Substitutions in an antibody Fv against a Panacea domain protein

The target was the antitoxin SocA-like Panacea domain-containing protein of Desulfovibrio desulfuricans.

Target sequence: MNDKCKQIVANILNAIAYKKIKPTKIFLHKFIYFLSTQGVNVGFRFEPYTYGPYSFDLSSTLGSMAFWDEIVEKGTSVEAVNLDRYQATNPEELHNISENLDKFLTIIPASKLTFDNLERVGTALYCAEVLAKHGKEPTEDAVVEEFKAWKGKKYPEAAIKESYESLKKFLPSLQ

Starting heavy and light chains, each numbered sequentially: VH: EVQLVESGGGLVQPGGSLRLSCAASEFIFSDYNMSWVRQAPGKGLEWVSVINKNSQTSYADSVKGRFTISRDNSKNTLYLQMNSLRAEDTGVYYCARLSLSYFAYWGQGTLVTVSS VL: DIQMTQSPSSLSASVGDRVTITCQASQDVDIFVNWYQQKPGKAPKLLIFDTSKLQTGVPSRFSASGSGTDFTFTISSLQPEDIATYYCHQAYGEKLTFGQGTRLEIK

Folding the sequences together gives this model.
């Protein structure tokens, strides 16, 4: 159950706008999933889906915000229109989101926020978290094996390993 | 000042149909979300339906499939088509203009009576 | 659907009294609760929106607070003209629901 679904989305969109990033729906799903692994996210549930970890709660929240003209959904893009309603923003939460956005951008630079990179990194992250949840160390080989079990041959093994290497220092179970 | 004037209420038999209108003036109608709210005699307020400025809609479960909200921005008019009416649909129907999602301005209401 | 439960259903108070009405949501609605006044034979009137913000022209004796599931509406010093039924209303999602109302009378 999500207690602050619209407020946290508004804070995330504000942090993204400050960095001059134009988010897509897939970016929001993968970044918010990353936030949840870093201990800052309150609310959204994630499950494996067609393009990696996905939250139906987040999709529903975005739909409601679009219905009330708080955001515009145009194709895959999401644009803030009027977030003034969320003025009771926690400054520490905003700072924490912005700090983790910087971490995420070291994993996937802003110029490379493509569908494939987001899917691949998000999938690798989910595989690592599932391994850790079952008491297994999320090593490169273990993550690659789980990734291929999910995605088959969609990505070359070298690309999966590159994504893992970029994620490695942010995996909570290896810290 | 915002003005909302409902019309089209009246007496109708169960199973019948009725179309309500709300004439809007003194604001740019196409810029605002609009809603119908009803009140049975001696009872509380019950939200019926909302239409946003992009003509997307949402309905209370009690009326879904029977009622249709619509708008004609060229005529500054909100509509409620009510089909398969039941006795429990009896009440005063208010037109309301929303500020985002709260009912900032209300009409005076039109009475709908569903009785054999 | 999100249910809004108001307490009490009716209330009698004297002029000058502090009056408190509560509203409980069946799930977390964040800050998206509004309060309306309806006098007999009249359309409702918005008093307070987004938990605690006073609508333009509403006297300062009206206030409200809360978050999540528990919301409170207060009249600090009841006036004769405050005889009305008061409604809370949640606007979190695309379905908008009212509380059942609180009838306020003067002793």
């Amino acid at each position: 159950m999500n207690d602050k679904c619209k407020q946290i989305v508004a804070n995330i969109l504000n942090a993204i706008a400050y960095k001059k990033i134009k988010p897509t729906k897939i970016f929001l799903h993968k970044f918010i999933y990353f936030l949840s692994t870093q201990g800052v996210n309150v609310g959204f549930r994630f499950e494996p889906y067609t393009y990696g970890p996905y939250s139906f709660d987040l999709s529903s929240t975005l739909g409601s915000m679009a219905f009330w003209d708080e955001i515009v959904e145009k194709g895959t893009s999401v644009e803030a229109v009027n977030l003034d309603r969320y003025q009771a923003t926690n400054p520490e939460e905003l700072h924490n989101i912005s700090e983790n956005l910087d971490k995420f951008l070291t994993i996937i630079p802003a110029s490379k926020l493509t569908f494939d990179n987001l899917e691949r990194v998000g999938t690798a992250l989910y595989c690592a978290e599932v391994l850790a949840k079952h008491g297994k160390e999320p090593t490169e080989d273990a993550v690659v094996e789980e990734f291929k079990a999910w995605k088959g041959k969609k990505y070359p093994e070298a690309a999966i390993k590159e994504s893992y290497e970029s994620l490695k220092k942010f995996l909570p179970s290896l810290q | 000042e915002v003005q909302l004037v409902e019309s089209g209420g009246g007496l109708v038999q169960p199973g019948g149909s009725l179309r309500l209108s709300c004439a809007a003036s003194e604001f740019i109608f196409s810029d605002y979300n609009m809603s119908w709210v009803r009140q049975a005699p001696g009872k509380g307020l019950e939200w019926v339906s909302v239409i946003n400025k992009n003509s997307q809609t949402s309905y209370a479960d009690s009326v879904k499939g029977r009622f249709t909200i619509s708008r004609d921005n060229s005529k500054n008019t909100l509509y409620l088509q009510m089909n398969s009416l039941r006795a429990e649909d009896t009440g005063v129907y208010y037109c309301a203009r929303l500020s985002l999602s709260y009912f900032a301005y209300w009409g005076q209401g039109t009475l709908v009576t569903v009785s054999s | 659907d999100i249910q809004m439960t108001q307490s009490p259903s009716s209330l009698s108070a004297s002029v000058g009294d502090r009056v408190t009405i509560t509203c409980q949501a069946s799930q977390d609605v964040d800050i998206f609760v509004n309060w309306y006044q309806q006098k007999p034979g009249k359309a409702p009137k918005l008093l307070i929106f987004d938990t605690s913000k006073l609508q333009t022209g509403v006297p300062s004796r009206f206030s409200a607070s809360g978050s999540g599931t528990d919301f409170t509406f207060t009249i600090s010093s009841l006036q004769p003209e405050d005889i009305a039924t008061y409604y809370c209303h949640q606007a979190y999602g695309e379905k908008l629901t009212f509380g059942q109302g609180t009838r306020l009378e003067i002793k």

All structures and changes in binding were predicted, and none was measured.

Round 1. With light E94Q in the sequence, predicted affinity was higher than that of the starting design. This CDR-L3 residue lay against target F67 both as glutamate and as glutamine, so the contacts alone did not explain the gain. The substitution removed a negative charge while keeping the side chain's length, and a neutral amide may be easier than a carboxylate to shield from water beside an aromatic ring. The variant became the incumbent.

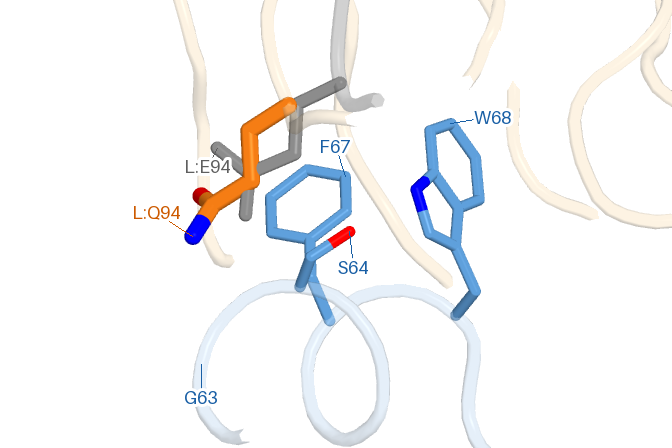
Light E94Q with target G63, S64, F67 and W68, showing the old side chain in gray, the new one in orange and target residues in blue. Only one of the repeated predictions is pictured each time, with dashes for its possible hydrogen bonds; a bond that most other predictions lack is treated as absent in the text.

Round 2. Computed affinity after heavy N33D stood far below that of the incumbent. The CDR-H1 asparagine had only grazed target W68 and D69, and the variant could not be placed on the target with confidence. Aspartate has nearly the same shape as asparagine, but it cannot donate a side-chain hydrogen bond and would bring a negative charge close to target D69. Either could have contributed, although no reliable structure was available to check. Heavy N33 was kept.

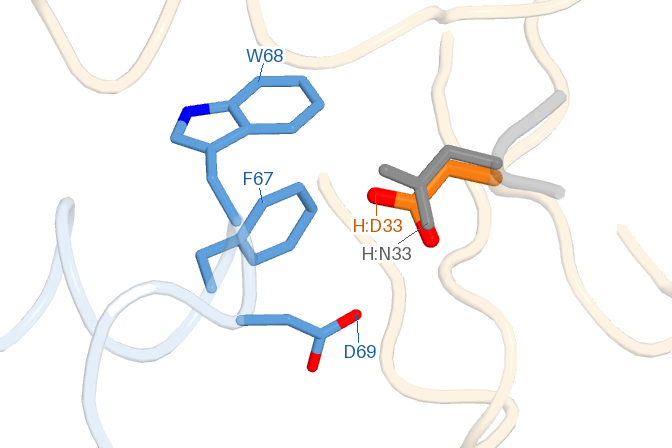
Heavy N33D, with the variant superimposed on the earlier design's pose, beside target F67, W68 and D69.

Round 3. According to the prediction, the light V29G variant bound the target far better than the incumbent. The CDR-L1 valine had made no consistent target contact and the glycine merely brushed target D3, so the main changes lay elsewhere. Heavy N33 gained a hydrogen bond to target D69, and heavy L100 came to rest against target D69 and N82. In exchange, heavy L98 left target W68, and the backbone of light Y92 lost its hydrogen bond to target K6. Glycine takes up less room and allows more backbone conformations, which may have let the loop relax and the whole Fv settle differently. Light V29G was carried forward.

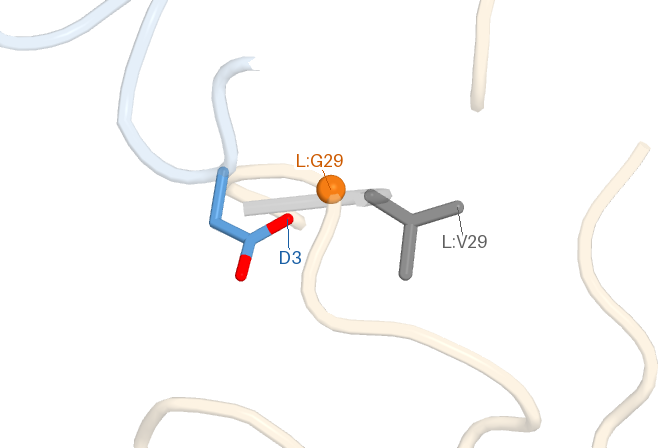
Light V29G near target D3.

Round 4. Light K95R + light L96M probably made a better binder than the incumbent. In CDR-L3, position 95 remained positively charged and at the fringe of target W68, while position 96 packed against that tryptophan before and after. Methionine is unbranched and flexible, with a sulfur that often sits well against aromatic rings, so it may have fitted more closely than leucine. The contacts were unchanged, however, and neither substitution was tested alone, so the gain belonged to the pair. Both entered the incumbent.

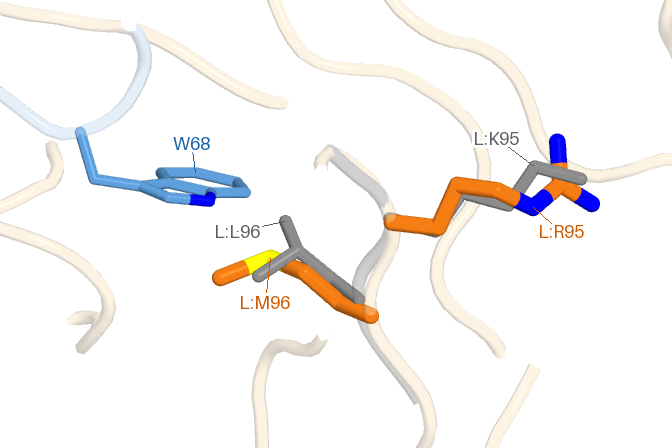
Light K95R + light L96M beside target W68.

Round 5. Heavy S101T probably made little difference to binding. Like the serine, the threonine in CDR-H3 lay against target W68 and formed a hydrogen bond to target R85, and heavy L98 regained its contact with target W68. Keeping the hydroxyl apparently preserved what this position supplied, while the added methyl group was accommodated without clear benefit. The incumbent retained serine.

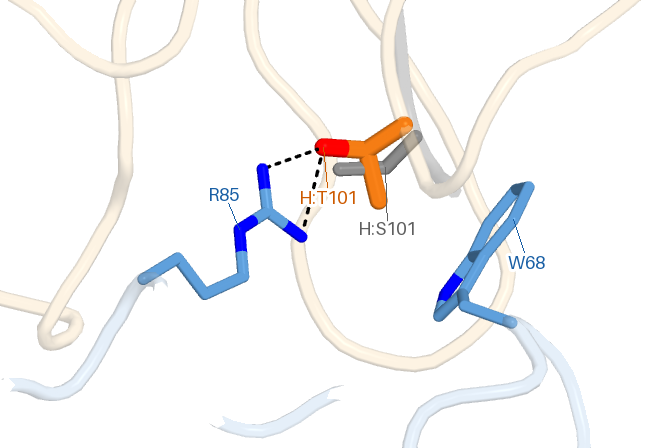
Heavy S101T with target W68 and R85.

Round 6. Once light D28E + light F32H were in the sequence, expected affinity was lower than the incumbent's. Light D28 had touched target D3 despite their like charges, whereas the glutamate made no consistent contact. Light F32 had packed against target R85 and Y86, but the histidine kept only the arginine. Nearby, light D30 gained a contact with target C5. The smaller, more polar ring may have covered this surface less well, outweighing any relief of charge repulsion, but the effects of the two CDR-L1 substitutions could not be separated. Neither was retained.

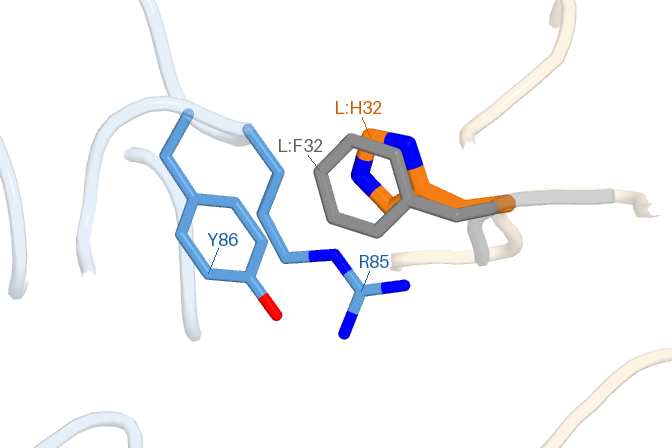
Light F32H with target R85 and Y86.

Round 7. Predicted affinity after heavy L100Y fell below that of the incumbent. The CDR-H3 leucine had contacted target D69, N82 and R85. Tyrosine kept the first two and added a hydrogen bond to target N82, but lost the arginine. A rigid aromatic ring may suit this space less well than a compact aliphatic side chain, and the new hydrogen bond evidently did not compensate. Heavy L100 stayed.

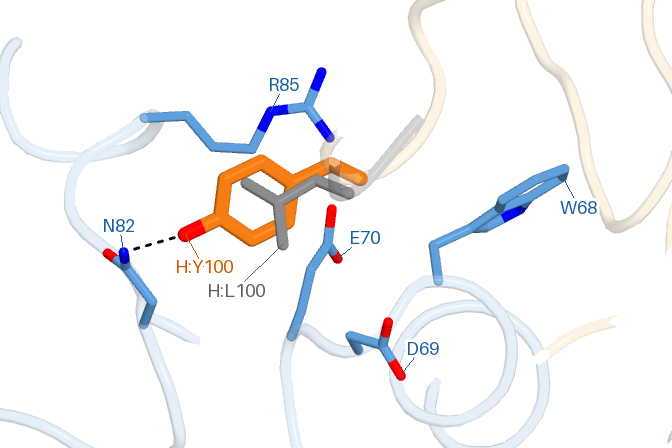
Heavy L100Y among target W68, D69, E70, N82 and R85.

Round 8. The heavy N33F + heavy S101F variant was predicted to bind far worse than the incumbent. Heavy F33 packed against target F67, W68 and D69, and heavy F101 against target W68, E70 and R85, but the hydrogen bonds from these positions to target D69 and R85 were gone. Heavy L100 also lost all three of its target partners, while heavy L98 returned to target W68. Together, the two rings appeared to have traded specific polar interactions for bulk and displaced a neighboring side chain. The share due to each was unknown, and both were discarded.

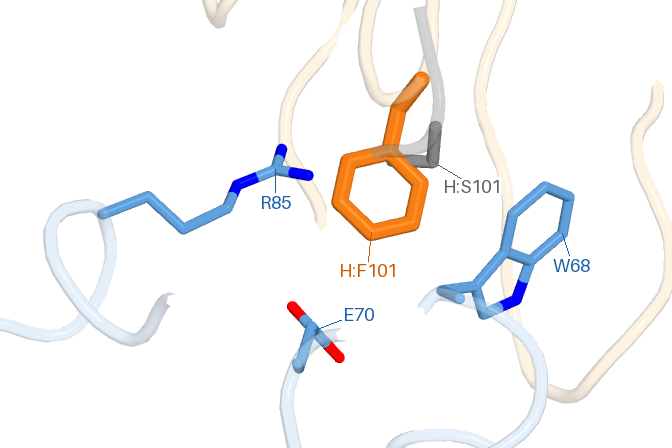
Heavy S101F with target W68, E70 and R85.

Round 9. Heavy A104P was probably a neutral change. Neither alanine nor proline at this CDR-H3 position made a consistent target contact, and the loop seemed to tolerate the more constrained backbone. Heavy L98 again picked up target W68. That contact had now appeared in both neutral and unfavorable variants, making it a poor guide to predicted binding. The incumbent was unchanged.

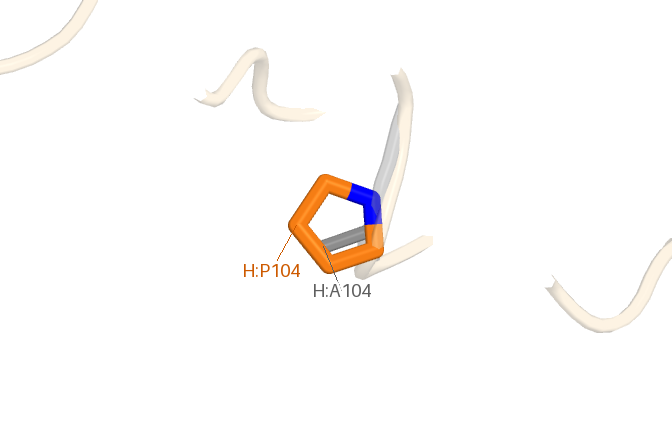
Heavy A104P, with no target residue close enough to be drawn.

Round 10. Heavy N33Y probably impaired binding severely relative to the incumbent. The asparagine had been hydrogen bonded to target D69, and with tyrosine no dependable model of the complex emerged. Tyrosine can donate a hydrogen bond, but its hydroxyl lies much farther from the backbone. Taken with the aspartate and phenylalanine variants, this suggested that the site needed a small, neutral donor. Asparagine was retained.

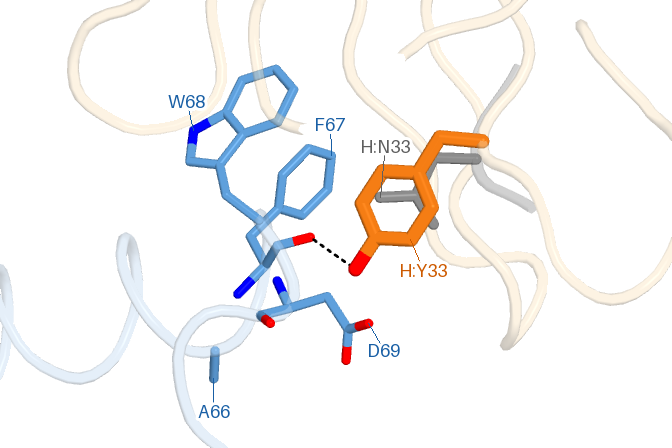
Heavy N33Y near target A66, F67, W68 and D69.

Round 11. With light D30R in place, computed affinity was lower than the incumbent's. The CDR-L1 aspartate had packed against target K4 and formed hydrogen bonds to the backbone of target K6 and Q7, near the start of a helix. Arginine touched target D3 and K4 but made neither bond. A short carboxylate is well suited to accept hydrogen bonds from exposed backbone amides, a role arginine cannot fill, and the positive charge may also have been unwelcome near the target lysines. The substitution was dropped.

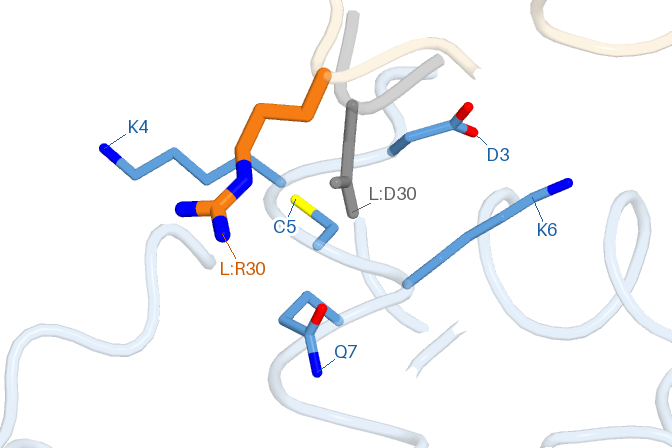
Light D30R beside target D3, K4, C5, K6 and Q7.

Round 12. Modelled affinity after heavy L100F + light D30W stood far below that of the incumbent. Heavy F100 kept the leucine's contacts with target D69, N82 and R85. Light W30 spread across target D3, K4, K6, Q7 and Y86, and its backbone formed a hydrogen bond with that of target D3. However, the aspartate's bonds to target K6 and Q7 disappeared, as did the bond between heavy S101 and target R85. Broader contact apparently did not make up for these polar interactions. The result agreed with rounds 7 and 11 but could not be assigned to either substitution, and neither was kept.

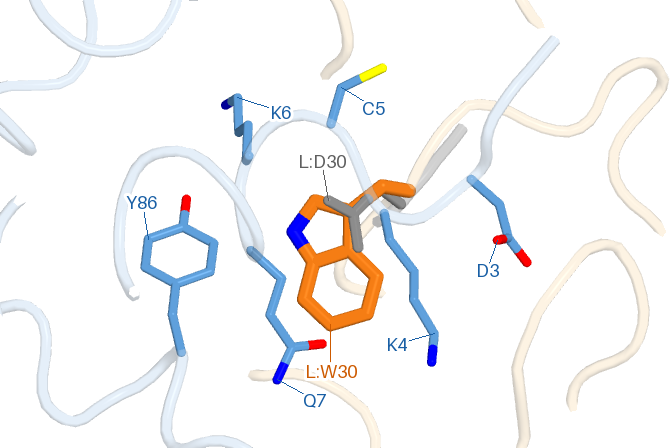
Light D30W with target D3, K4, C5, K6, Q7 and Y86.

Round 13. In the prediction, the light D50W variant bound far worse than the incumbent. The CDR-L2 aspartate had lain against target R85 and formed a salt bridge with it, whereas the position of the tryptophan variant on the target was too uncertain to interpret. Although tryptophan can stack with arginine, here it removed the complementary charge and added considerable bulk, either of which might explain the loss. Light D50 remained.

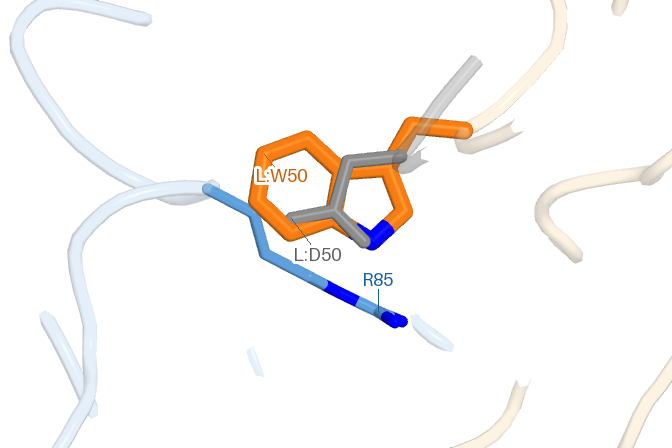
Light D50W near target R85.

Round 14. Light A91G probably gave a far worse binder than the incumbent. The CDR-L3 alanine had packed against target W68, and glycine made no consistent target contact. Heavy N52 gained packing with target F67, and heavy L98 with target W68, without offsetting the change. Removing the methyl group may have left a gap beside the tryptophan or loosened the loop, since one lost contact hardly accounted for so large an effect. Alanine was kept.

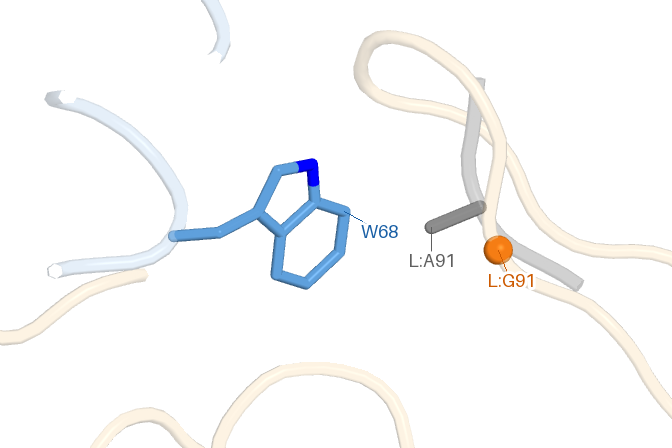
Light A91G beside target W68.

The best design overall was the incumbent from round 4, carrying light V29G + light E94Q + light K95R + light L96M. It was predicted to bind far better than the starting design, with moderate confidence in the modelled interface.

Final sequences: VH: EVQLVESGGGLVQPGGSLRLSCAASEFIFSDYNMSWVRQAPGKGLEWVSVINKNSQTSYADSVKGRFTISRDNSKNTLYLQMNSLRAEDTGVYYCARLSLSYFAYWGQGTLVTVSS VL: DIQMTQSPSSLSASVGDRVTITCQASQDGDIFVNWYQQKPGKAPKLLIFDTSKLQTGVPSRFSASGSGTDFTFTISSLQPEDIATYYCHQAYGQRMTFGQGTRLEIK

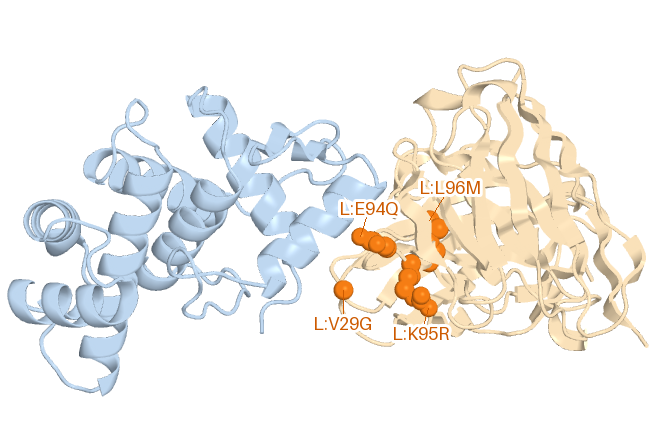
The final complex, with the target in pale blue, the binder in pale orange and side chains that differ from the start as orange spheres.

Around target F67 and W68, the predictions favored close, uncharged packing: the methyl of light A91, neutral light Q94, and light M96 as tested together with light R95. Heavy V50 and Q56 also packed here, and heavy N52 and light G93 bonded to this helix, although none was varied. Target D69 was best met by the small amide of heavy N33, alongside an untested salt bridge from heavy K53. Target R85 was served by an acid at light 50, a small hydroxyl side chain at heavy 101, leucine at heavy 100 and phenylalanine at light 32, the last varied only in a pair. Near the target's N terminus, the models favored aspartate at light 30 for the backbone of target K6 and Q7, with glycine beside it at light 29. They disfavored added negative charge near target D69, removal of the light 91 methyl, and replacement of short polar side chains with large ones, even where these touched more of the target.